# Reading an antibody interface on a sulfite reductase

The target is a sulfite reductase from Desulfobacterales, possibly just one domain of it. The site is a largely charged surface formed by two helical stretches and the loops that follow them. The binder is an antibody Fv. Every structure and binding effect here is computed rather than measured, and may be mistaken.

Target sequence: MAEATFQGKTFTIDEDGFLEDYETGKCEEWIQFVKDQEGIDELNDEHRKVLNVLQDYYEKNGIAPMVRVLSKVTKFKLKHIYELFPSGPGKGACKMAGLPKPTGCV

Starting Fv: VH: EVQLVQSGAEVKKPGESLKISCKGSGYKFAYTWIGWVRQMPGKGLEWMGIIYPKNSDTRYSPSFQGQVTISADKSISTAYLQWSSLKASDTAMYYCARLKGKFLIFQFWGQGTLVTVSS VL: DIVMTQSPDSLAVSLGERATINCKSSQSLYNSGKEIENLAWYQQKPGQPPKLLIYWADNRQSGVPDRFSGSGSGTDFTLTISSLQAEDVAVYYCQQAYRLPLTFGQGTKVEIK

Modelled complex:
């Protein structure tokens, strides 16, 4: 396990840069840290919609949603999710939402 | 506003070395791939290579592998294209360009650097 | 390597008329996992750097006029200028964004007839 520091806040991350503790990464500092890593210039309301859906789903179910579920709930096509999050729904969106590394279906 | 500003035109002789630069601004330079594209006089576009400044991961076109060096200094948001020994056939316009996110599409382009190599 | 072939090499079109440029790739550019056609179009006006017009075959880049549109899939792609304007005189390039090494079409010069 490793640590990352951003804007004075320290996060414990796995070898792929995913957050180890969801509750500590459920914050704007983590979101901005991953935004920079993704090369995203600005976060808009569509980014926030995806993040909220992922966080709500994870808090209810304990796992990340399948891509089809994310697409259905947000009403965003997979191509549009890639436009918002260049590394895609798993390595991009789920990571930014503070979710742990998906074990399967994202 | 994303901008890529390249160093000025160069007039060189065969055998001389050269390092041209591309300074990025208006975005997080370290986290986005930046590449170089050659355009010989009156010709089309040729991809030379790309670099990820955060870790210096560099990918070259087979046509340019071993012919040039692509590098970056993320502390000053600058990418470089370098020759150890120029040839007359290196006479061309050289563009730097930033990729769209993680996709292999050139979203933003520098103004170009004209390199002229003649005896 | 993926070979990109444009047609025609040059095209003369009257002001206000439709211009159509074709691009063919030697391999499919479709990524089924992301549902993306990895094809971009660039415009290069005389004395200027290239400018991105269209990405993913049919997505217009911000600031590009509505008269520019892209279509196609797999190996066959088209750039259409619905009503040619004087400022559209340029060379147009397609580019496959599917895999390294990145390759461009040879270019299509568009002129006013």
């Amino acid at each position: 396990m490793a640590e990352a520091t951003f804007q004075g806040k320290t996060f414990t991350i796995d070898e792929d840069g995913f957050l180890e503790d969801y509750e500590t990464g459920k914050c704007e500092e983590w979101i901005q840290f991953v935004k920079d890593q993704e090369g995203i210039d600005e976060l808009n309301d569509e980014h926030r919609k995806v993040l909220n859906v992922l966080q709500d789903y994870y808090e209810k179910n304990g796992i990340a949603p399948m891509v089809r579920v994310l697409s259905k709930v947000t009403k965003f096509k997979l191509k549009h999710i890639y436009e918002l999050f260049p590394s895609g729904p798993g390595k991009g969106a789920c990571k930014m939402a503070g979710l742990p590394k998906p074990t399967g279906c994202v | 506003e994303v901008q890529l500003v390249q160093s000025g035109a160069e007039v060189k002789k065969p055998g001389e070395s050269l390092k041209i630069s591309c300074k990025g601004s208006g975005y997080k330079f370290a986290y986005t791939w930046i590449g170089w594209v050659r355009q010989m006089p009156g010709k089309g576009l040729e991809w030379m290579g790309i670099i990820y400044p955060k870790n210096s991961d560099t990918r070259y076109s087979p046509s340019f592998q071993g012919q040039v060096t692509i590098s970056a200094d993320k502390s000053i948001s600058t990418a470089y294209l370098q020759w150890s020994s120029l040839k007359a056939s290196d006479t061309a316009m050289y563009y730097c360009a930033r990729l769209k996110g993680k996709f292999l599409i050139f979203q933003f382009w520098g103004q170009g650097t004209l390199v002229t190599v003649s005896s | 390597d993926i070979v990109m072939t444009q047609s025609p090499d040059s095209l003369a079109v009257s002001l206000g008329e439709r211009a159509t440029i074709n691009c063919k790739s030697s391999q499919s550019l479709y990524n089924s996992g992301k549902e993306i056609e990895n094809l971009a179009w660039y415009q290069q006006k005389p004395g200027q750097p290239p400018k991105l017009l269209i990405y993913w075959a049919d997505n217009r880049q911000s600031g590009v006029p509505d008269r520019f549109s892209g279509s196609g899939s797999g190996t066959d792609f088209t750039l259409t200028i619905s009503s040619l304007q004087a400022e559209d005189v340029a060379v147009y390039y397609c580019q496959q964004a599917y895999r390294l090494p990145l390759t461009f079409g040879q270019g299509t010069k568009v002129e006013i007839k």

Numbering runs sequentially along each chain, without an antibody scheme. At the start, heavy-chain CDR-H1 lies against target Asp36 and Gln37, while CDR-H3 reaches Glu38, Asp41, Tyr82, Glu83 and Pro86. The light chain covers the target helix bearing Leu78, Lys79, Tyr82 and Glu83. Each mutant is compared with the parent, meaning the best design so far.

## The CDR-L2 region and CDR-H1

The first mutant, light-chain tyrosine 55 to serine plus aspartate 58 to threonine, is predicted to bind far less tightly than the parent. Tyr55, a framework residue, packs against target Glu83 and hydrogen-bonds to it, while Asp58 forms a salt bridge with target Lys79. The mutant cannot be placed reliably. Serine probably lacks the reach and threonine lacks the charge, though their effects cannot be separated.

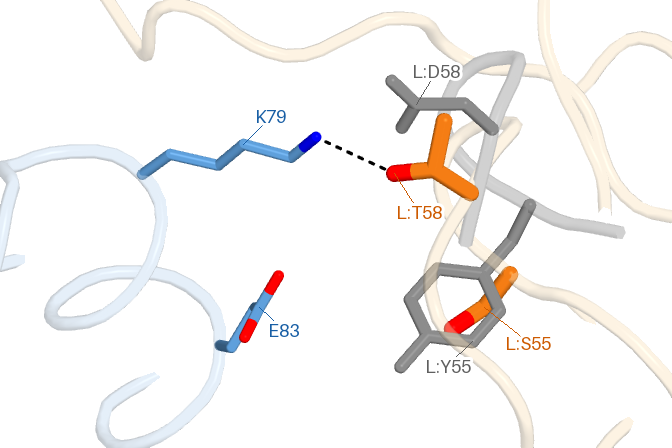
Light-chain tyrosine 55 to serine and aspartate 58 to threonine by target Lys79 and Glu83, with old side chains gray, new ones orange and target residues blue. Here and below, any dashes link polar atoms that lie close in one sampled model; the discussion ignores those that don't recur across predictions.

When it comes to heavy-chain tyrosine 31 to arginine, predicted binding gets worse. The parent's ring rests on target Asp36 and Gln37, and the mutant has no dependable bound structure. Arginine looks attractive beside an acid, but a flexible charged chain may be a poor substitute for a flat packing surface.

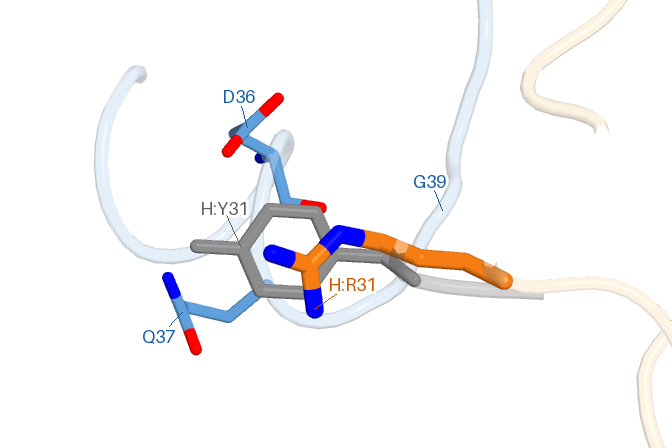
Heavy-chain tyrosine 31 to arginine, with target Asp36, Gln37 and Gly39.

The model says heavy-chain tyrosine 31 to threonine greatly weakens the interface. Again, no convincing placement emerges. Threonine keeps a hydroxyl but gives up the ring, which suggests that tyrosine's breadth and reach over target Asp36 and Gln37 are what count.

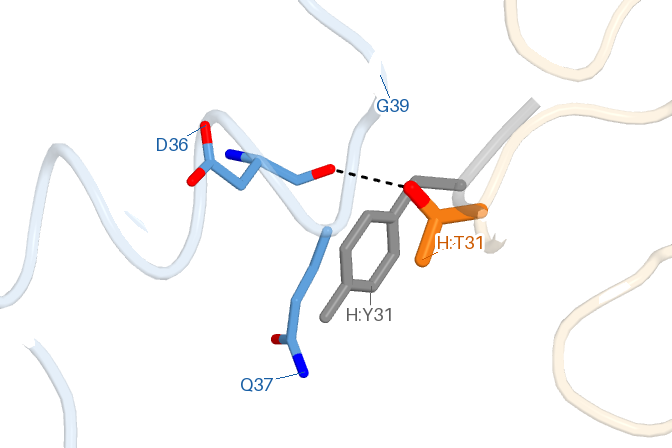
Heavy-chain tyrosine 31 to threonine, with target Asp36, Gln37 and Gly39.

## The light chain around target Leu78 and Lys79

With light-chain glycine 33 to aspartate and asparagine 59 to threonine applied, binding is presumably enhanced, and this mutant becomes the parent. Position 33 only grazes target Leu78, before and after. Thr59 gives up asparagine's hydrogen bond to target Lys79 and just brushes it, and light-chain Ile36 stops packing there too. Extra negative charge near that lysine might help, but the contacts do not explain the gain, and neither change can claim it alone.

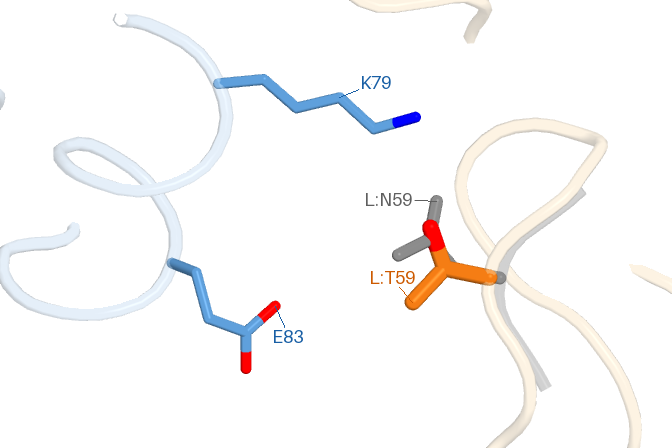
Light-chain asparagine 59 to threonine, with target Lys79 and Glu83.

When light-chain asparagine 38 to methionine is applied, the grip on the target should strengthen, so this change is also carried forward. Neither side chain makes lasting contact with the target, but light-chain Ile36 regains its packing on target Lys79. The likely benefit is indirect, with methionine helping to position CDR-L1.

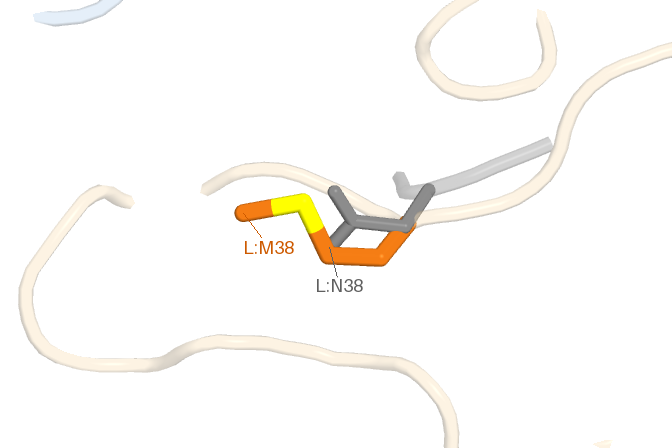
Light-chain asparagine 38 to methionine, with no target residue near enough to draw.

## The heavy-chain loops

Next come heavy-chain lysine 28 to arginine and phenylalanine 103 to isoleucine. The predicted hold on the target is much looser. In this parent Lys28 only packs on target Asp36, and arginine adds a salt bridge. Ile103, however, loses the ring's packing on target Tyr82 and Pro86.

Elsewhere, heavy-chain Lys100 loses its salt bridge to target Glu83, heavy-chain Lys102 gains one to Glu38, and light-chain Thr59 hydrogen-bonds to Lys79. The new polar contacts apparently cannot cover the losses, though the blame is not isolated.

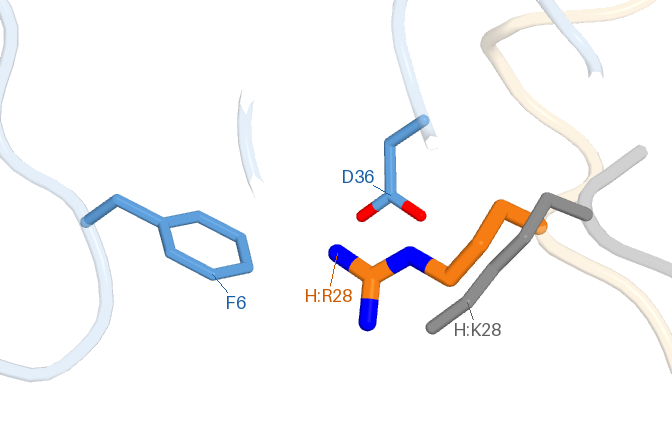
Heavy-chain lysine 28 to arginine, with target Phe6 and Asp36.

## The light chain over target Lys79 and Tyr82

The light-chain isoleucine 36 to lysine mutant is expected to bind much less tightly than the parent. Ile36 now packs on target Lys79 and Tyr82, while the mutant finds no trustworthy binding position. A lysine's hydrocarbon stem is a good partner for isoleucine, whereas a second positive charge beside it is probably repelled.

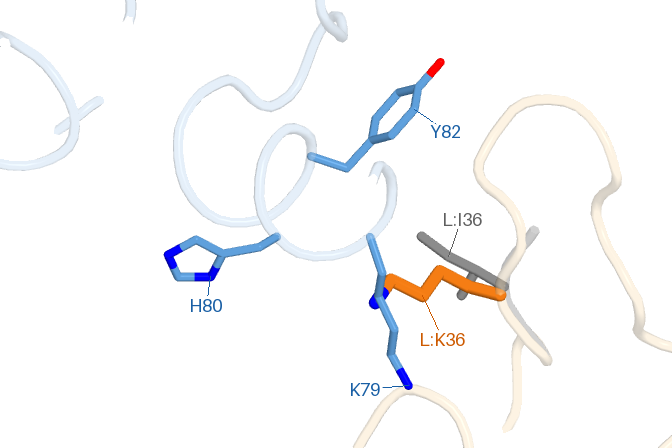
Light-chain isoleucine 36 to lysine, laid onto the parent's pose, with target Lys79, His80 and Tyr82.

As for light-chain tryptophan 56 to alanine, modelled binding gets far worse. The indole spreads across target Lys79, Tyr82 and Glu83, and without it the complex is uncertain. A methyl group presumably leaves most of that helical surface uncovered.

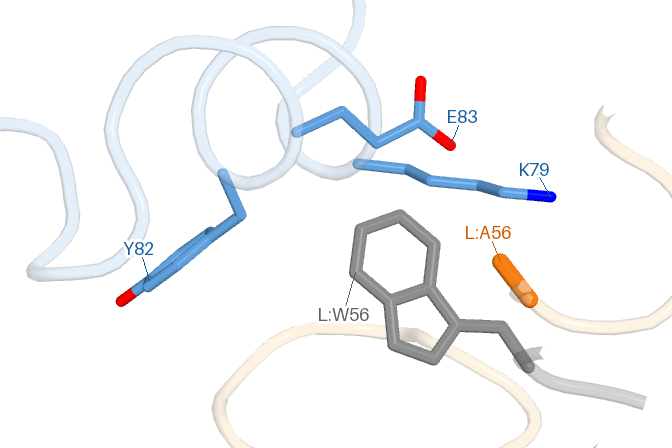
Light-chain tryptophan 56 to alanine, with target Lys79, Tyr82 and Glu83.

According to the model, light-chain tryptophan 56 to tyrosine with aspartate 58 to tryptophan sharply weakens the interface. No reliable arrangement is found. The pair shrinks the ring over target Lys79, Tyr82 and Glu83, and replaces Lys79's salt-bridge partner with neutral bulk. Both mutants lacking Asp58 fare badly, but each carries another change.

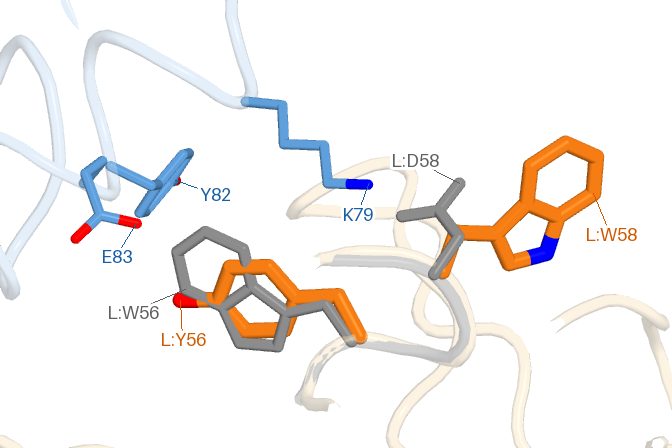
Light-chain tryptophan 56 to tyrosine and aspartate 58 to tryptophan, laid onto the parent's pose, with target Lys79, Tyr82 and Glu83.

## CDR-H1, CDR-H3 and CDR-L1 across the site

With heavy-chain tyrosine 31 to glycine and light-chain glutamate 35 to aspartate in place, predicted binding is greatly reduced. Gly31 abandons target Asp36 and Gln37 and merely skims Gly39. The shorter Asp35 no longer packs on target Leu78, and light-chain Ile36 slips off Lys79. Keeping the charge at position 35 evidently does not keep its contact, and both shortenings may contribute.

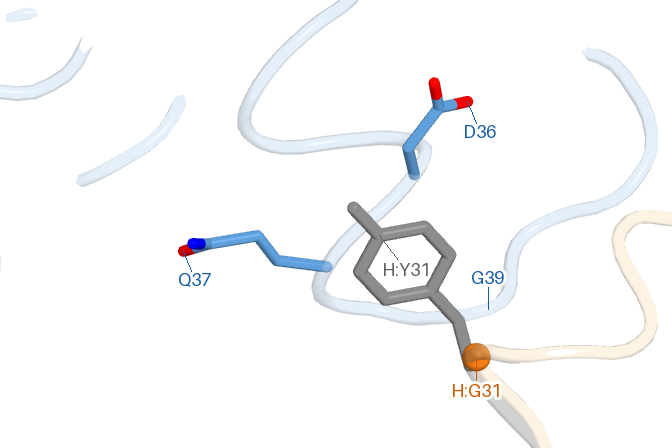
Heavy-chain tyrosine 31 to glycine, with target Asp36, Gln37 and Gly39.

When heavy-chain lysine 102 to methionine and light-chain lysine 34 to arginine are combined, the interaction should weaken severely. Lys102 hydrogen-bonds to the backbone of target Gln37 and packs on Glu38 and Pro86. Methionine has no amino group to donate that bond, and settles against target Ser87 instead. Arg34 packs on target Tyr82 as lysine does, so position 102 is the likelier cause.

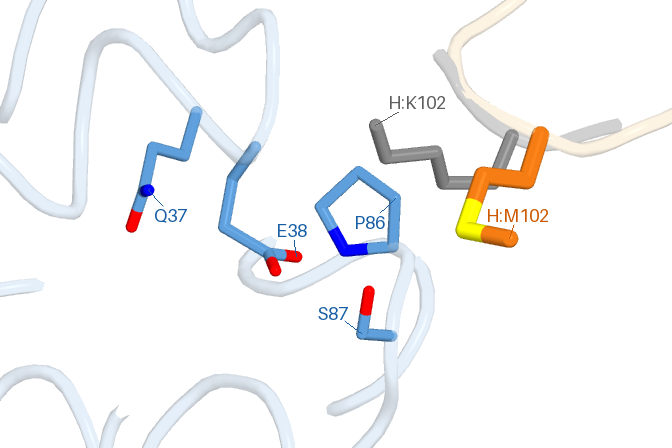
Heavy-chain lysine 102 to methionine, with target Gln37, Glu38, Pro86 and Ser87.

The next changes are heavy-chain lysine 28 to glutamate and phenylalanine 103 to histidine. Their computed effect is a far looser hold. Glu28 still packs on target Asp36, but brings like charges together. His103 keeps target Pro86 and trades packing on Tyr82 for a hydrogen bond to its backbone. Repulsion and reduced nonpolar contact could both be responsible.

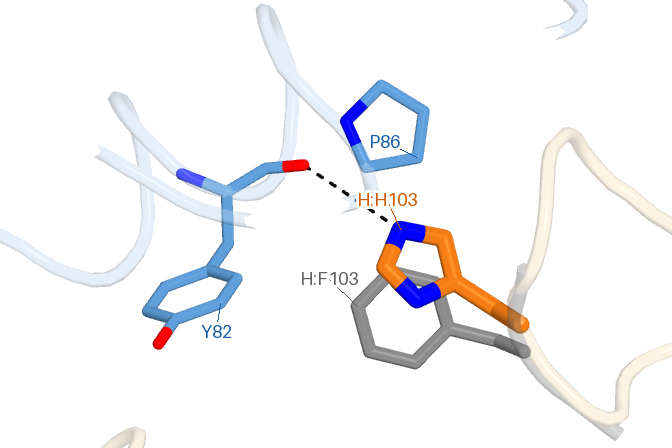
Heavy-chain phenylalanine 103 to histidine, with target Tyr82 and Pro86.

The heavy-chain tyrosine 27 to glycine mutant is predicted to bind less tightly than the parent. Tyr27 has only a glancing contact with target Asp41, and glycine has no steady one. Yet heavy-chain Lys102 loses its hold on target Gln37 and Glu38, while heavy-chain Lys28 picks up Gly39. The ring may brace the loops, with glycine letting them shift.

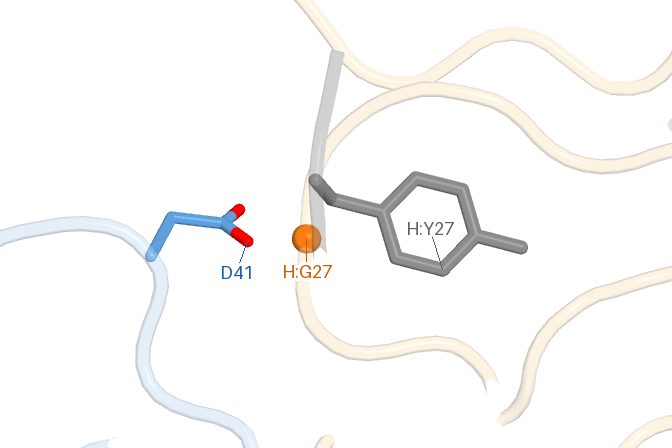
Heavy-chain tyrosine 27 to glycine, with target Asp41.

Turning to heavy-chain arginine 98 to leucine with phenylalanine 103 to tyrosine, expected binding gets much worse. The parent's Arg98 forms a salt bridge with target Asp41, and Phe103 lies on Tyr82 and Pro86. The mutant's placement is unresolved. Leucine cannot pair with an acid, and the added hydroxyl may fit poorly, but neither is tested alone.

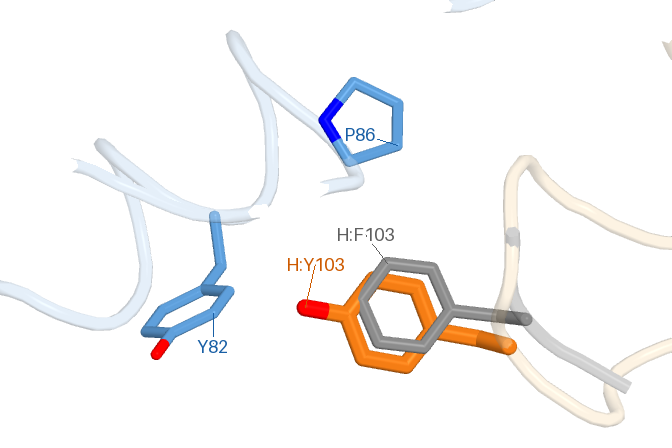
Heavy-chain phenylalanine 103 to tyrosine, with target Tyr82 and Pro86.

The model says heavy-chain tyrosine 31 to threonine plus light-chain isoleucine 36 to leucine weakens the interface. This time Thr31 can be placed, packing on target Gln37 and hydrogen-bonding to the Asp36 backbone. Leu36 keeps target Lys79 but loses Tyr82.

Meanwhile heavy-chain Lys28 leaves target Asp36 for Gly39 and nears the like-charged Lys35, and heavy-chain Arg98 loses Asp41. Light-chain Thr59 gains a hydrogen bond to target Lys79, which seems too little to compensate. The drop is milder than for threonine alone, but the parent differs, so leucine cannot be credited.

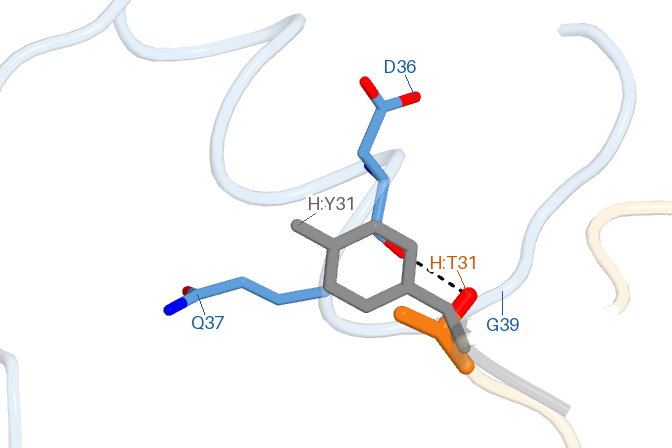
Heavy-chain tyrosine 31 to threonine, with target Asp36, Gln37 and Gly39.

With heavy-chain phenylalanine 103 to tryptophan applied, binding is presumably much reduced. The larger ring keeps target Tyr82 but loses Pro86, and light-chain Glu35 comes away from Leu78. As the only lone change at this position, it suggests that being aromatic is not enough. Phenylalanine's particular size and shape seem to matter, which fits the paired mutants too.

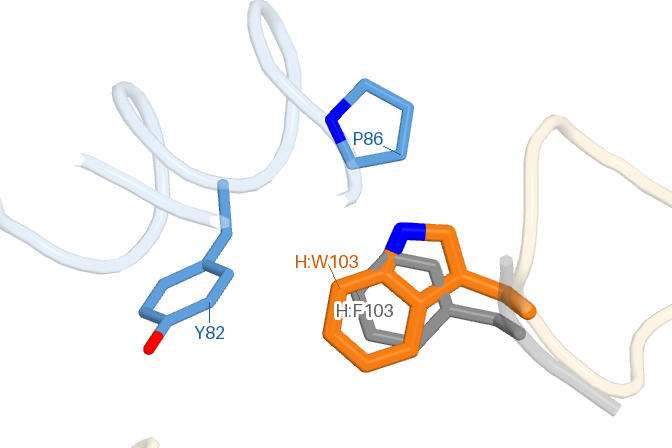
Heavy-chain phenylalanine 103 to tryptophan, with target Tyr82 and Pro86.

When heavy-chain alanine 30 to glutamate and threonine 32 to histidine are applied, the interaction should strengthen, and this mutant replaces the parent. Position 30 stays clear of the target either way. Thr32 hardly reaches target Gly39, whereas His32 packs on it. Glycine leaves its backbone open to a flat ring, a plausible source of the gain, though histidine is not tested alone.

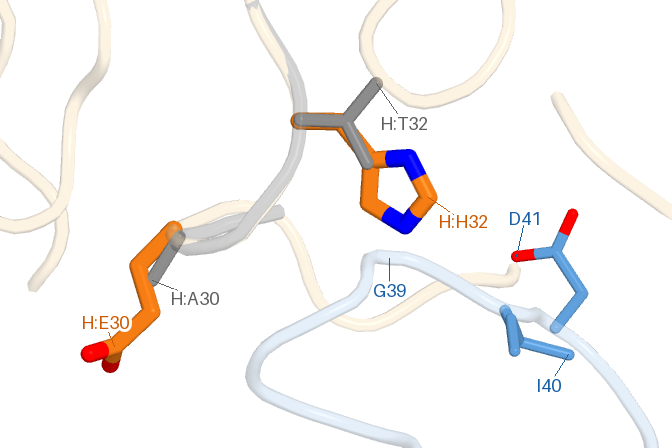
Heavy-chain threonine 32 to histidine and alanine 30 to glutamate, with target Gly39, Ile40 and Asp41.

## What the target wants

That last mutant is the best overall, with a confidently modelled interface and much better predicted binding than the start. It carries heavy-chain Glu30 and His32, and light-chain Asp33, Met38 and Thr59.

Final Fv: VH: EVQLVQSGAEVKKPGESLKISCKGSGYKFEYHWIGWVRQMPGKGLEWMGIIYPKNSDTRYSPSFQGQVTISADKSISTAYLQWSSLKASDTAMYYCARLKGKFLIFQFWGQGTLVTVSS VL: DIVMTQSPDSLAVSLGERATINCKSSQSLYNSDKEIEMLAWYQQKPGQPPKLLIYWADTRQSGVPDRFSGSGSGTDFTLTISSLQAEDVAVYYCQQAYRLPLTFGQGTKVEIK

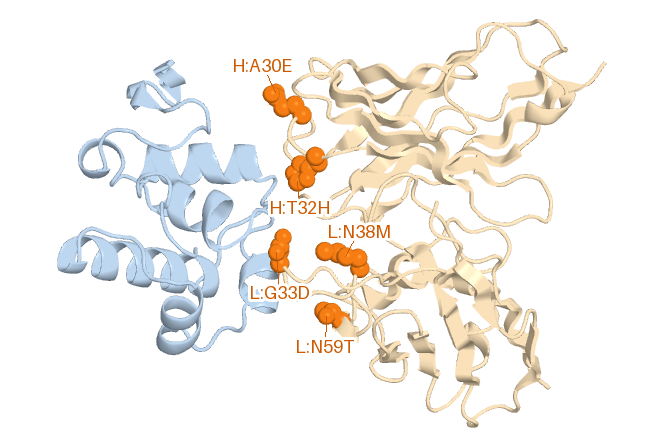
The final complex, with the target pale blue, the binder pale orange and side chains that differ from the start as orange spheres.

The predictions favor broad, well-fitted packing: heavy-chain Tyr31 on target Asp36 and Gln37, heavy-chain Phe103 on Tyr82 and Pro86, and light-chain Trp56 and nonpolar Ile36 over Lys79 and Tyr82. Lone changes support each of these.

They also favor complementary charges, although that evidence comes from paired changes. Heavy-chain Lys28, Arg98 and Lys100 form salt bridges with target Asp36, Asp41 and Glu83, and light-chain Asp58 answers Lys79. Heavy-chain Lys102 and light-chain Tyr55 supply hydrogen bonds to the target's Gln37 backbone and to Glu83, while light-chain Glu35 has the length to reach Leu78.

The modelled gains come from the margins, with a ring over target Gly39 and changes that may support the light-chain loops. What the predictions disfavor is shrinking the aromatic contacts, enlarging heavy-chain Phe103, stripping away heavy-chain Tyr27, or placing like charges beside target Asp36 or Lys79.